Designing a nanobody against a Sphaerochaeta plasmid stabilization protein

The surface this nanobody covers, on a plasmid stabilization system protein from Sphaerochaeta, consists of two helices and a strand near the N-terminus. It mixes hydrophobic side chains with polar and charged ones. However plausible they look, all structures and binding effects described here are computed, not measured.

Target sequence: MIENVRYTDQFILDVSQVVRYISHVLDNTNAAQRLITSIEKAIENRTSNPEGFEPVHTCKVRQYLYYRIYIKHFTLYYIVIDGTMELRRFISSSRDYSKLL

Starting nanobody: DVQLVESGGGLVQPGGSLRLSCAASGDISSFALVGWYRQAPGKQRELVATIFNSGRTEYADSVKGRFTISRDNAKNTVYLQMNSLRPEDTAVYYCNALRFTRRLLIRDYWGQGTLVTVSS

In silico complex, binder last:
């Protein structure tokens, strides 16, 4: 059972860069807000069974398995530590995640 | 509700130094991150340096080793020390602060910018 969600510094930066790009470069604050809402909903929905999905292969060995959620064109990567769902990365689904985890 | 005011920009020769300040009207320690961006004429605004509430710092590759971001919570001020300045560093520099709420609502705040010109 997930008791907490924790945001790492890198996750915060990842989301902020995407949101700023959509809102300031694409001039589309509504799409930026919809993406934020999609992220929040996806996280909430995953908290009921965060380890029930296939883990991601990573270059990090194995104290913690990485899991992922697909959100629009992006992928959210997280781990689970002691009842806490720790959000680690939010990157384009087309990027090579193996070097970013 | 929060205002950011940059200062310290100016004209400097190549190889010179400047220290930029970003003073906040509110408690700067409440933000998840504070950063410096720059925008040269005709270009998109780019991230230069970031300091997280944890104290971790990150830099763009083009400024690593030359620029240092730091924070003084007592003065509600974030600094960017810029050394070994080059003509390519010429830009308007903006302070930015981001707050993540417990519900992931991002609130970002921008200053008005301070011009840095590096030329002979």

Numbering is sequential along each chain and follows no antibody scheme. Target residues are labelled as such, and all others belong to the binder. Initially, CDR1, CDR2 and part of the framework lie along the helix spanning target D9 to V25. CDR3 also touches this helix and reaches across to target Y7, I36 and I43. Each mutant is made from, and compared with, the best design so far, called the working design.

1. R103Y ranks level with the starting design. Neither arginine nor tyrosine holds a lasting contact from this CDR3 position. A salt bridge appears between D108 and target R20, without evident benefit.

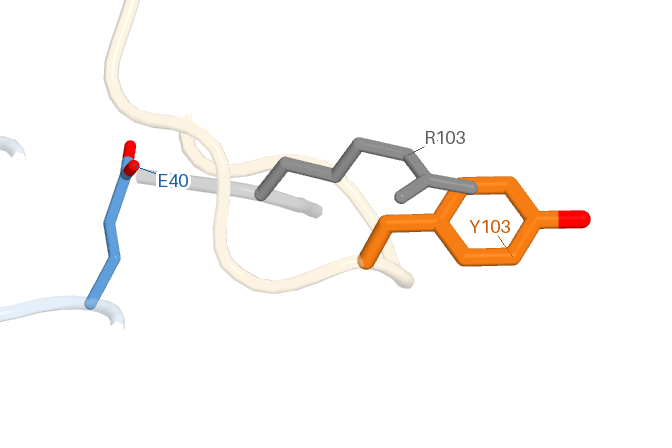
R103Y near target E40, with the old side chain gray, the new one orange and target residues blue. Dashes in these pictures mark polar contacts in a single prediction; only those that persist from model to model count as bonds in the text.

2. E58D is predicted to be harmless. The CDR2 glutamate only grazes target Q10 and L13, and the shorter aspartate still grazes the latter, so there seems little to lose.

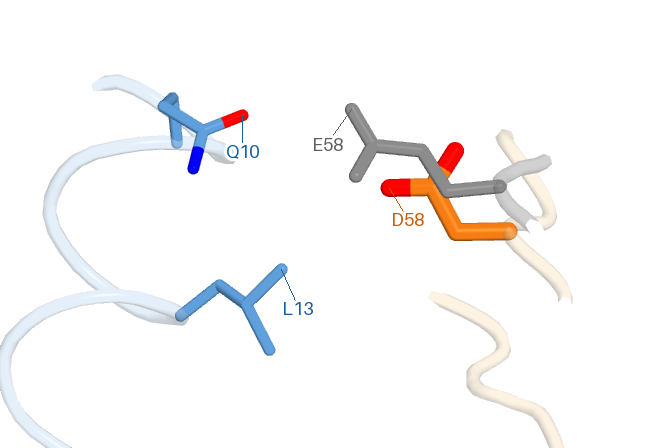
E58D beside target Q10 and L13.

3. F100P leaves the ranking about unchanged. Proline, like phenylalanine, rests against target I12 from CDR3. The binder shifts, gaining packing through L98 and L104 while losing some through Y37 and F52, along with the hydrogen bond from S54 to target D9. These changes may cancel.

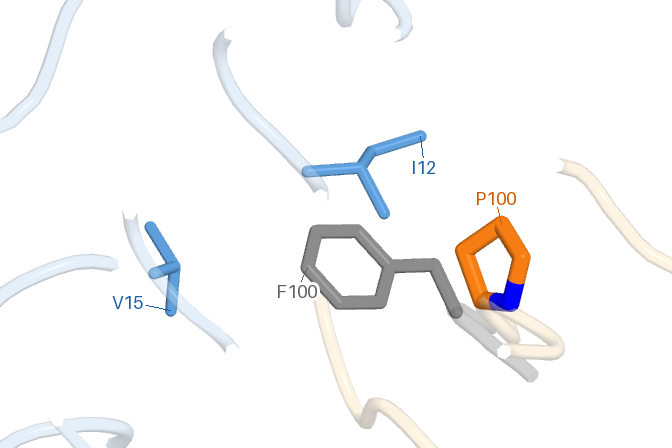
F100P with target I12 and V15.

4. L104F scores about the same as the working design. Leucine in CDR3 lies against target Y7 and I43, whereas phenylalanine merely brushes target E40. Either the leucine's packing matters little, or a new salt bridge from D108 to target R20 compensates.

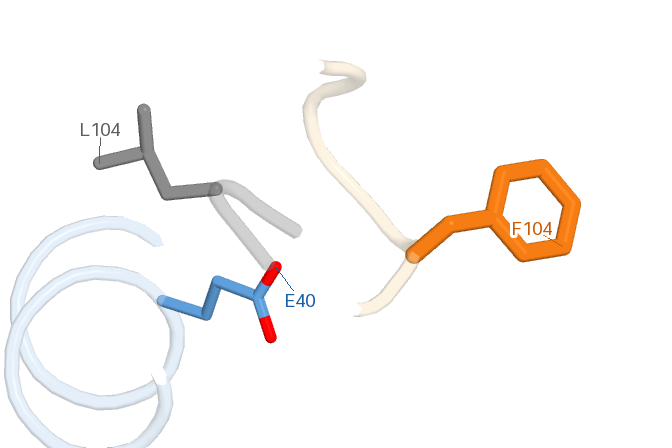
L104F near target E40, with the old binder overlaid on the new pose.

5. S54R ranks neither higher nor lower. The CDR2 serine hydrogen-bonds to target D9, but the mutant cannot be placed reliably, so contacts cannot explain the result.

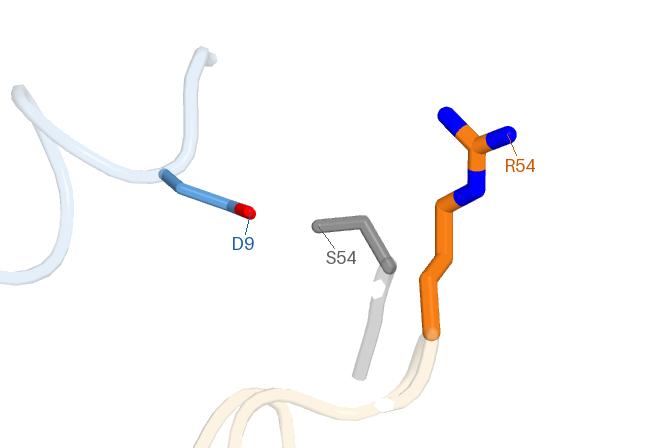
S54R beside target D9.

6. A32R/S54W/L98F is predicted to be neutral. R32 in CDR1 stays against target I12, while W54 keeps a hydrogen bond to target D9 and adds packing there. In CDR3, F98 extends the leucine's contact with target S16 to target V19 and R20. More contact does not guarantee a better rank, and the starting sequence remains the working design.

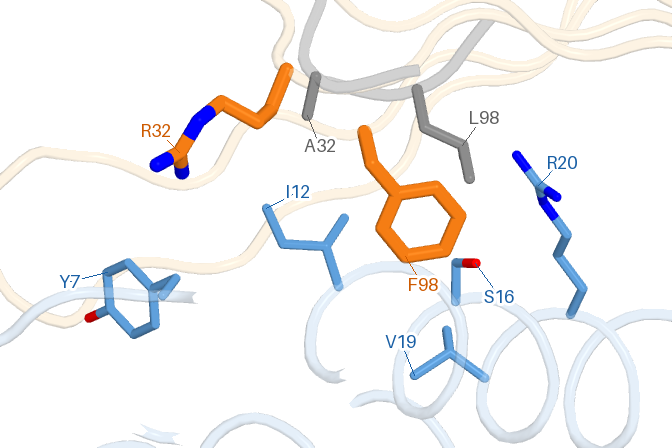
L98F and A32R among target Y7, I12, S16, V19 and R20.

7. F52L/F100M/R102T is far superior by the score and becomes the working design. L52 in CDR2 keeps the phenylalanine's contacts with target D9 and L13 and adds target I12. Where F100 met only target I12, M100 also reaches target Y7 and F11. T102, like the arginine before it, touches the strand only lightly. Elsewhere, R45 gains packing against target H24. Aliphatic side chains may fit this hydrophobic patch better than rigid rings, though no single mutation can take the credit.

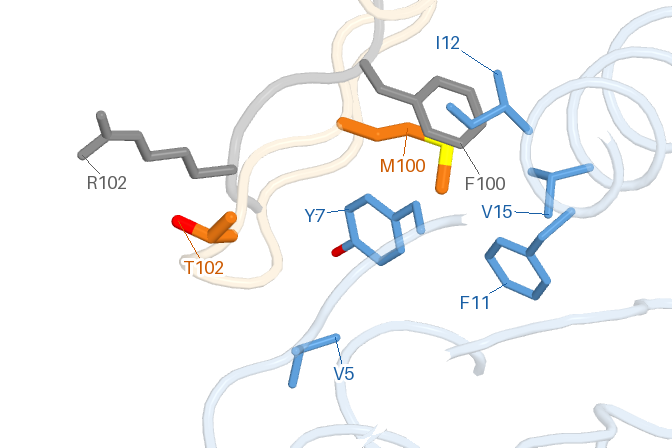
F100M and R102T with target V5, Y7, F11, I12 and V15.

8. With L98Y/T101F/L105V, the modelled interface deteriorates sharply. Y98 spreads from target S16 to V19 and R20, but position 101 loses its backbone hydrogen bond to target Y7, and position 105 its faint contact with target E40. The binder shifts, and M100 leaves target F11. A similar ring at 98 is tolerated in mutant 6, so the lost strand contact is a plausible cause, though these CDR3 mutations are not separated.

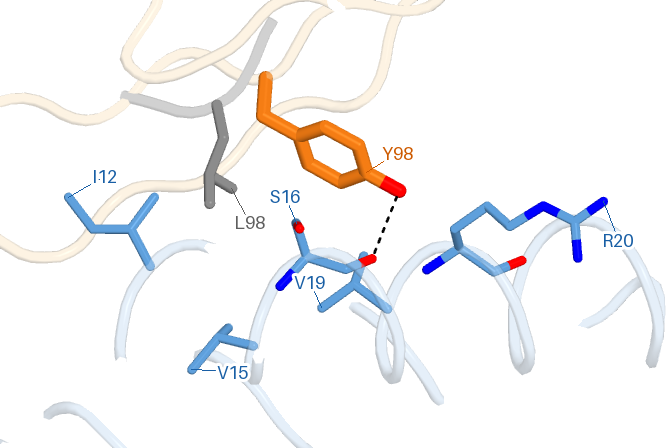
L98Y facing target I12, V15, S16, V19 and R20.

9. N96Y ranks alongside the working design. Asparagine at the base of CDR3 hydrogen-bonds to and leans on target R20, while tyrosine only skims target S16. The contacts do not explain why this loss is tolerated.

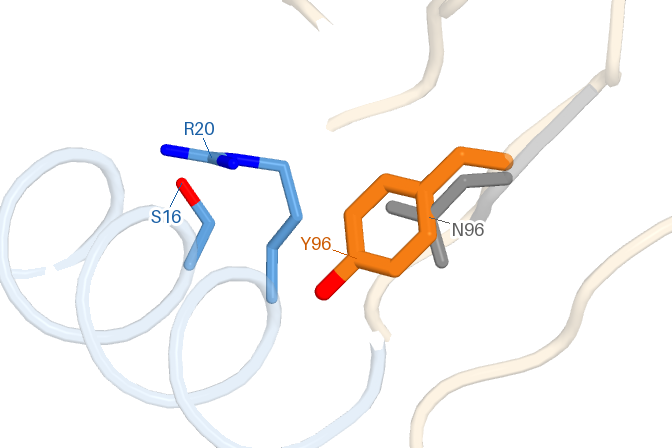
N96Y with target S16 and R20.

10. R56D is predicted to be very harmful. The CDR2 arginine lies against target D9 and hydrogen-bonds to target Q10. Aspartate gives up these contacts and puts a negative charge close to target D9, making repulsion a likely cause.

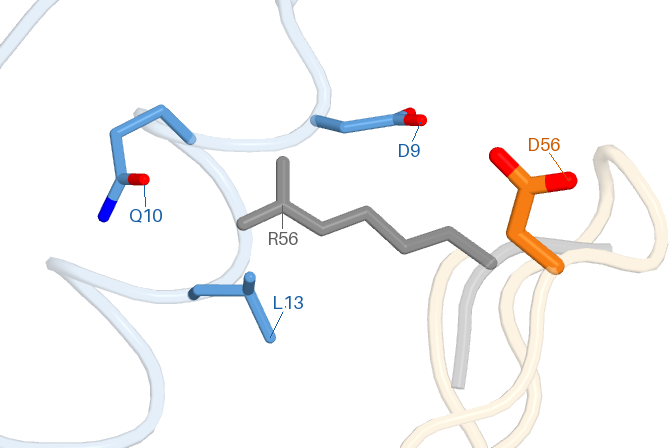
R56D near target D9, Q10 and L13.

11. L104G scores above the working design and is carried forward. Leucine's packing against target V5, I43 and E44 gives way to glancing contacts. However, T102 now rests on target N4 and forms a backbone-to-backbone hydrogen bond with target V5, while M100 reaches target V15. Small, flexible glycine probably lets CDR3 settle against the strand, outweighing losses elsewhere, including the hydrogen bond from R56 to target Q10.

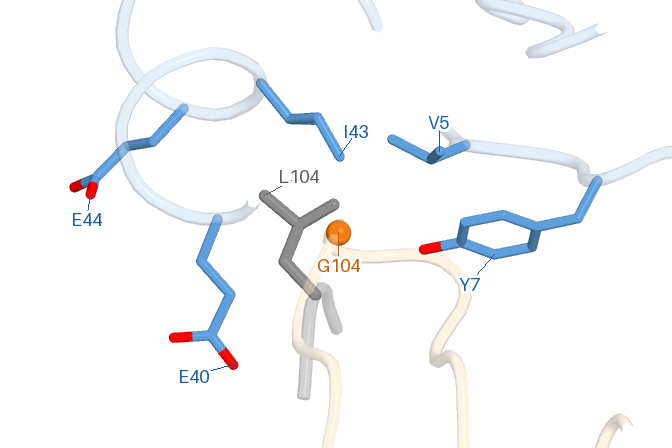
L104G among target V5, Y7, E40, I43 and E44.

12. R103T makes no appreciable difference to the rank. Both side chains only graze target V5, which suggests that this position contributes little.

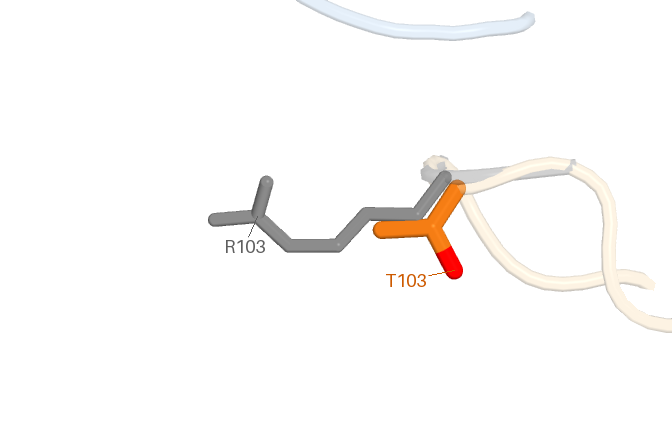
R103T, with no target residue close enough to be drawn.

13. S54G/E58V/L105D ranks lower. Glycine removes the hydrogen bond to target D9, while valine packs more closely on target L13 than glutamate did. D105 replaces a lightly touching leucine with a negative charge near target E40. Repulsion and the missing hydrogen bond may both contribute, as may the lost packing of L52 on target I12.

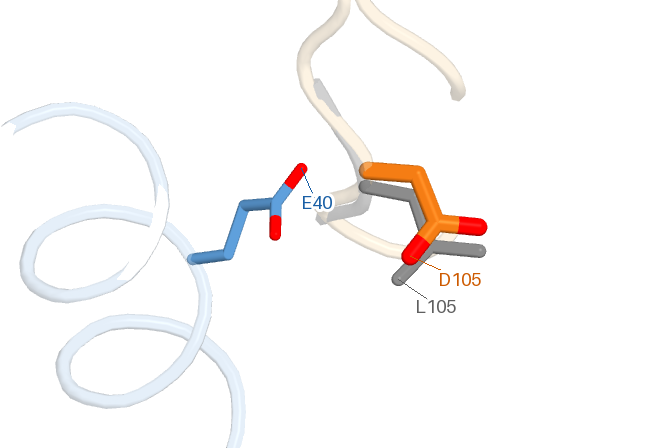
L105D beside target E40.

14. With L105R, the modelled interface improves, and the mutation joins the working design. Leucine only brushed target Y7 and E40, whereas arginine forms a salt bridge with target E44. A positive charge appears to suit this acidic stretch of helix, consistent with the result for the aspartate-bearing mutant 13.

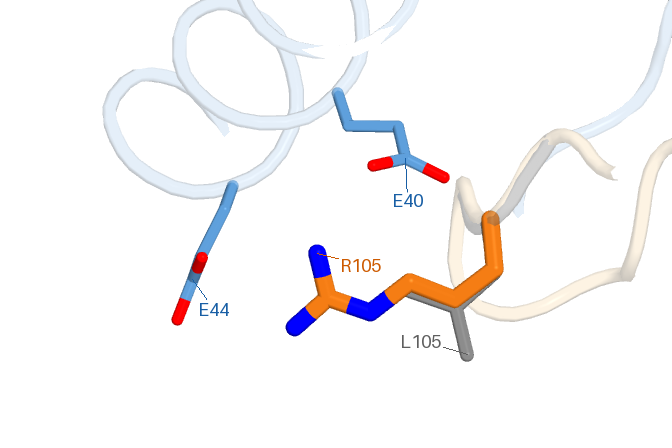
L105R with target E40 and E44.

15. T101S/T102R/R103G is inferior by the score. The backbone hydrogen bonds to target Y7 and V5 survive, position 102 trades packing on target N4 for a hydrogen bond, and position 103 stays peripheral. The contacts offer no clear explanation, though replacing branched threonines and adding a glycine could loosen the loop.

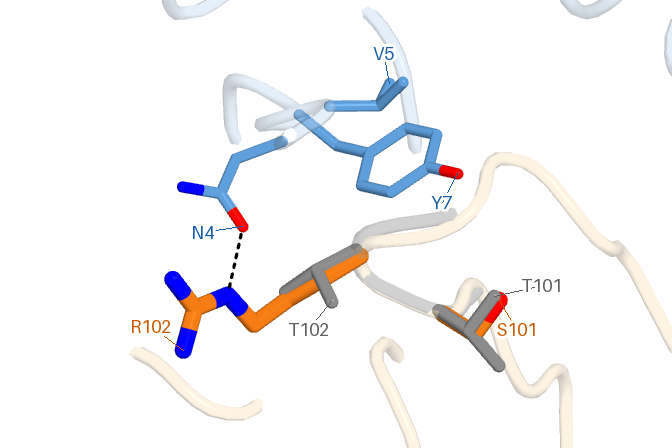
T102R and T101S along target N4, V5 and Y7.

16. V34M is predicted to be harmless but is not kept. Neither residue at this CDR1 position engages the target steadily. The salt bridge from R107 to target E40 disappears without an evident penalty.

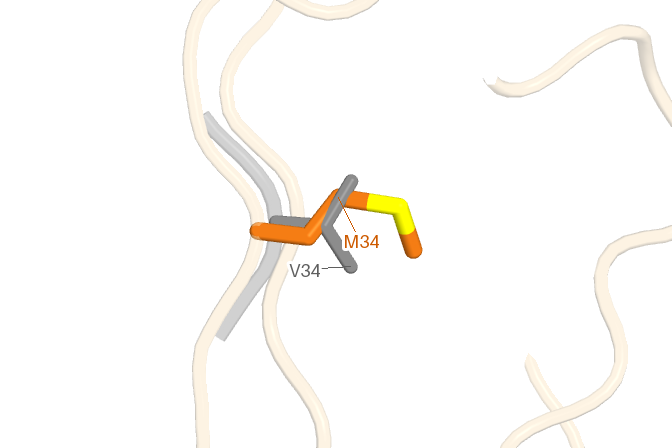
V34M, with no target residue near enough to show.

17. L33S/G104S/I106T scores far below the working design. Serine at 33 in CDR1 only skims target I12, where leucine packed, and S104 loses the glycine's light contacts. T106 adds a hydrogen bond to target E40 but gives up the isoleucine's contact with target I39. L52 and M100 also leave target I12, and T101 loses its bond to target Y7. Together, these small polar residues seem a poor match for the hydrophobic surface.

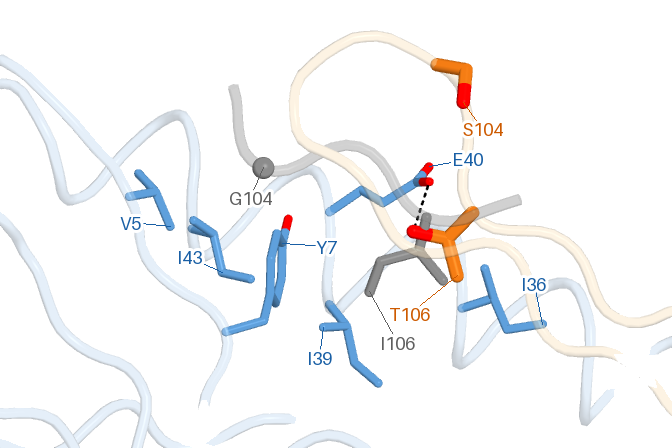
I106T and G104S among target V5, Y7, I36, I39, E40 and I43.

18. R103T, now in a design carrying R105, again ranks about level. Contact with target V5 stays marginal, and E58 again gains packing on target L13 to no clear effect.

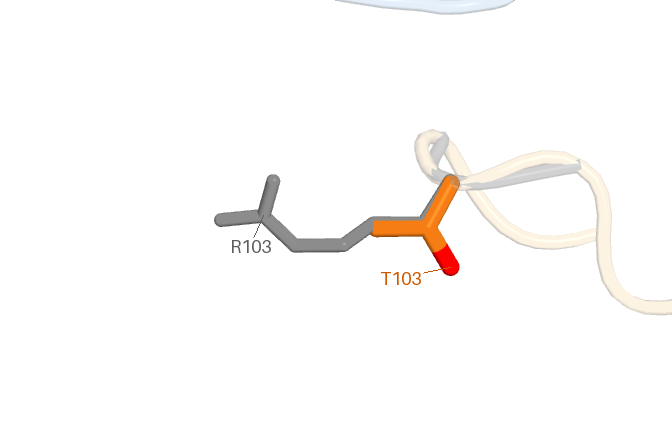
R103T, shown without target residues because none lies close enough.

19. G104K/R107K/D108R ranks far lower. Neither lysine holds a steady contact, and the salt bridges from R107 to target E40 and from D108 to target R20 are gone. R108 instead lies on target V19 and hydrogen-bonds to target S23. CDR3 also loses its backbone bonds to target V5 and Y7, so both broken charge pairing and crowding at 104 are possible causes.

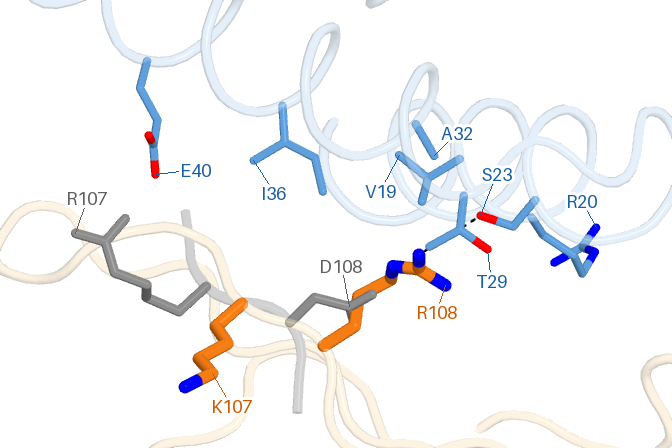
D108R and R107K with target residues including V19, R20, S23 and E40.

The best design is mutant 14, which carries F52L/F100M/R102T/L104G/L105R. It ranks far higher than the start, and its interface is predicted with confidence.

Final nanobody: DVQLVESGGGLVQPGGSLRLSCAASGDISSFALVGWYRQAPGKQRELVATILNSGRTEYADSVKGRFTISRDNAKNTVYLQMNSLRPEDTAVYYCNALRMTTRGRIRDYWGQGTLVTVSS

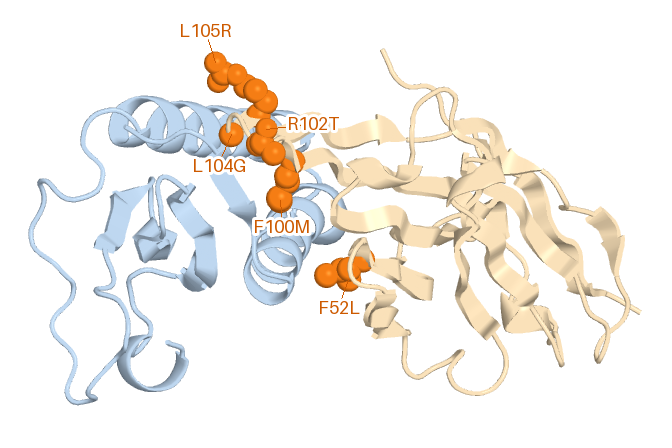
The final complex, with the target pale blue, the binder pale orange and side chains that differ from the start as orange spheres.

For this target, the predictions favor aliphatic side chains over the hydrophobic surface: L33, L52 and M100 around target I12, and I106 against target I36 and I39. They favor a CDR3 whose backbone at 101 and 102 hydrogen-bonds to the target strand, with glycine at 104 apparently making room. Around this core they favor complementary charges, with R56 near target D9, R105 at target E44 and, less certainly, D108 at target R20. Framework Y37, R45 and W110 cover target R20 and H24, although their importance is untested.

The predictions argue against acidic residues facing target D9 and probably target E40, against small polar replacements in the hydrophobic core, and against combinations that pull CDR3 off the strand. Positions 34, 58, 96 and 103 tolerate the single mutations tried but gain nothing from them.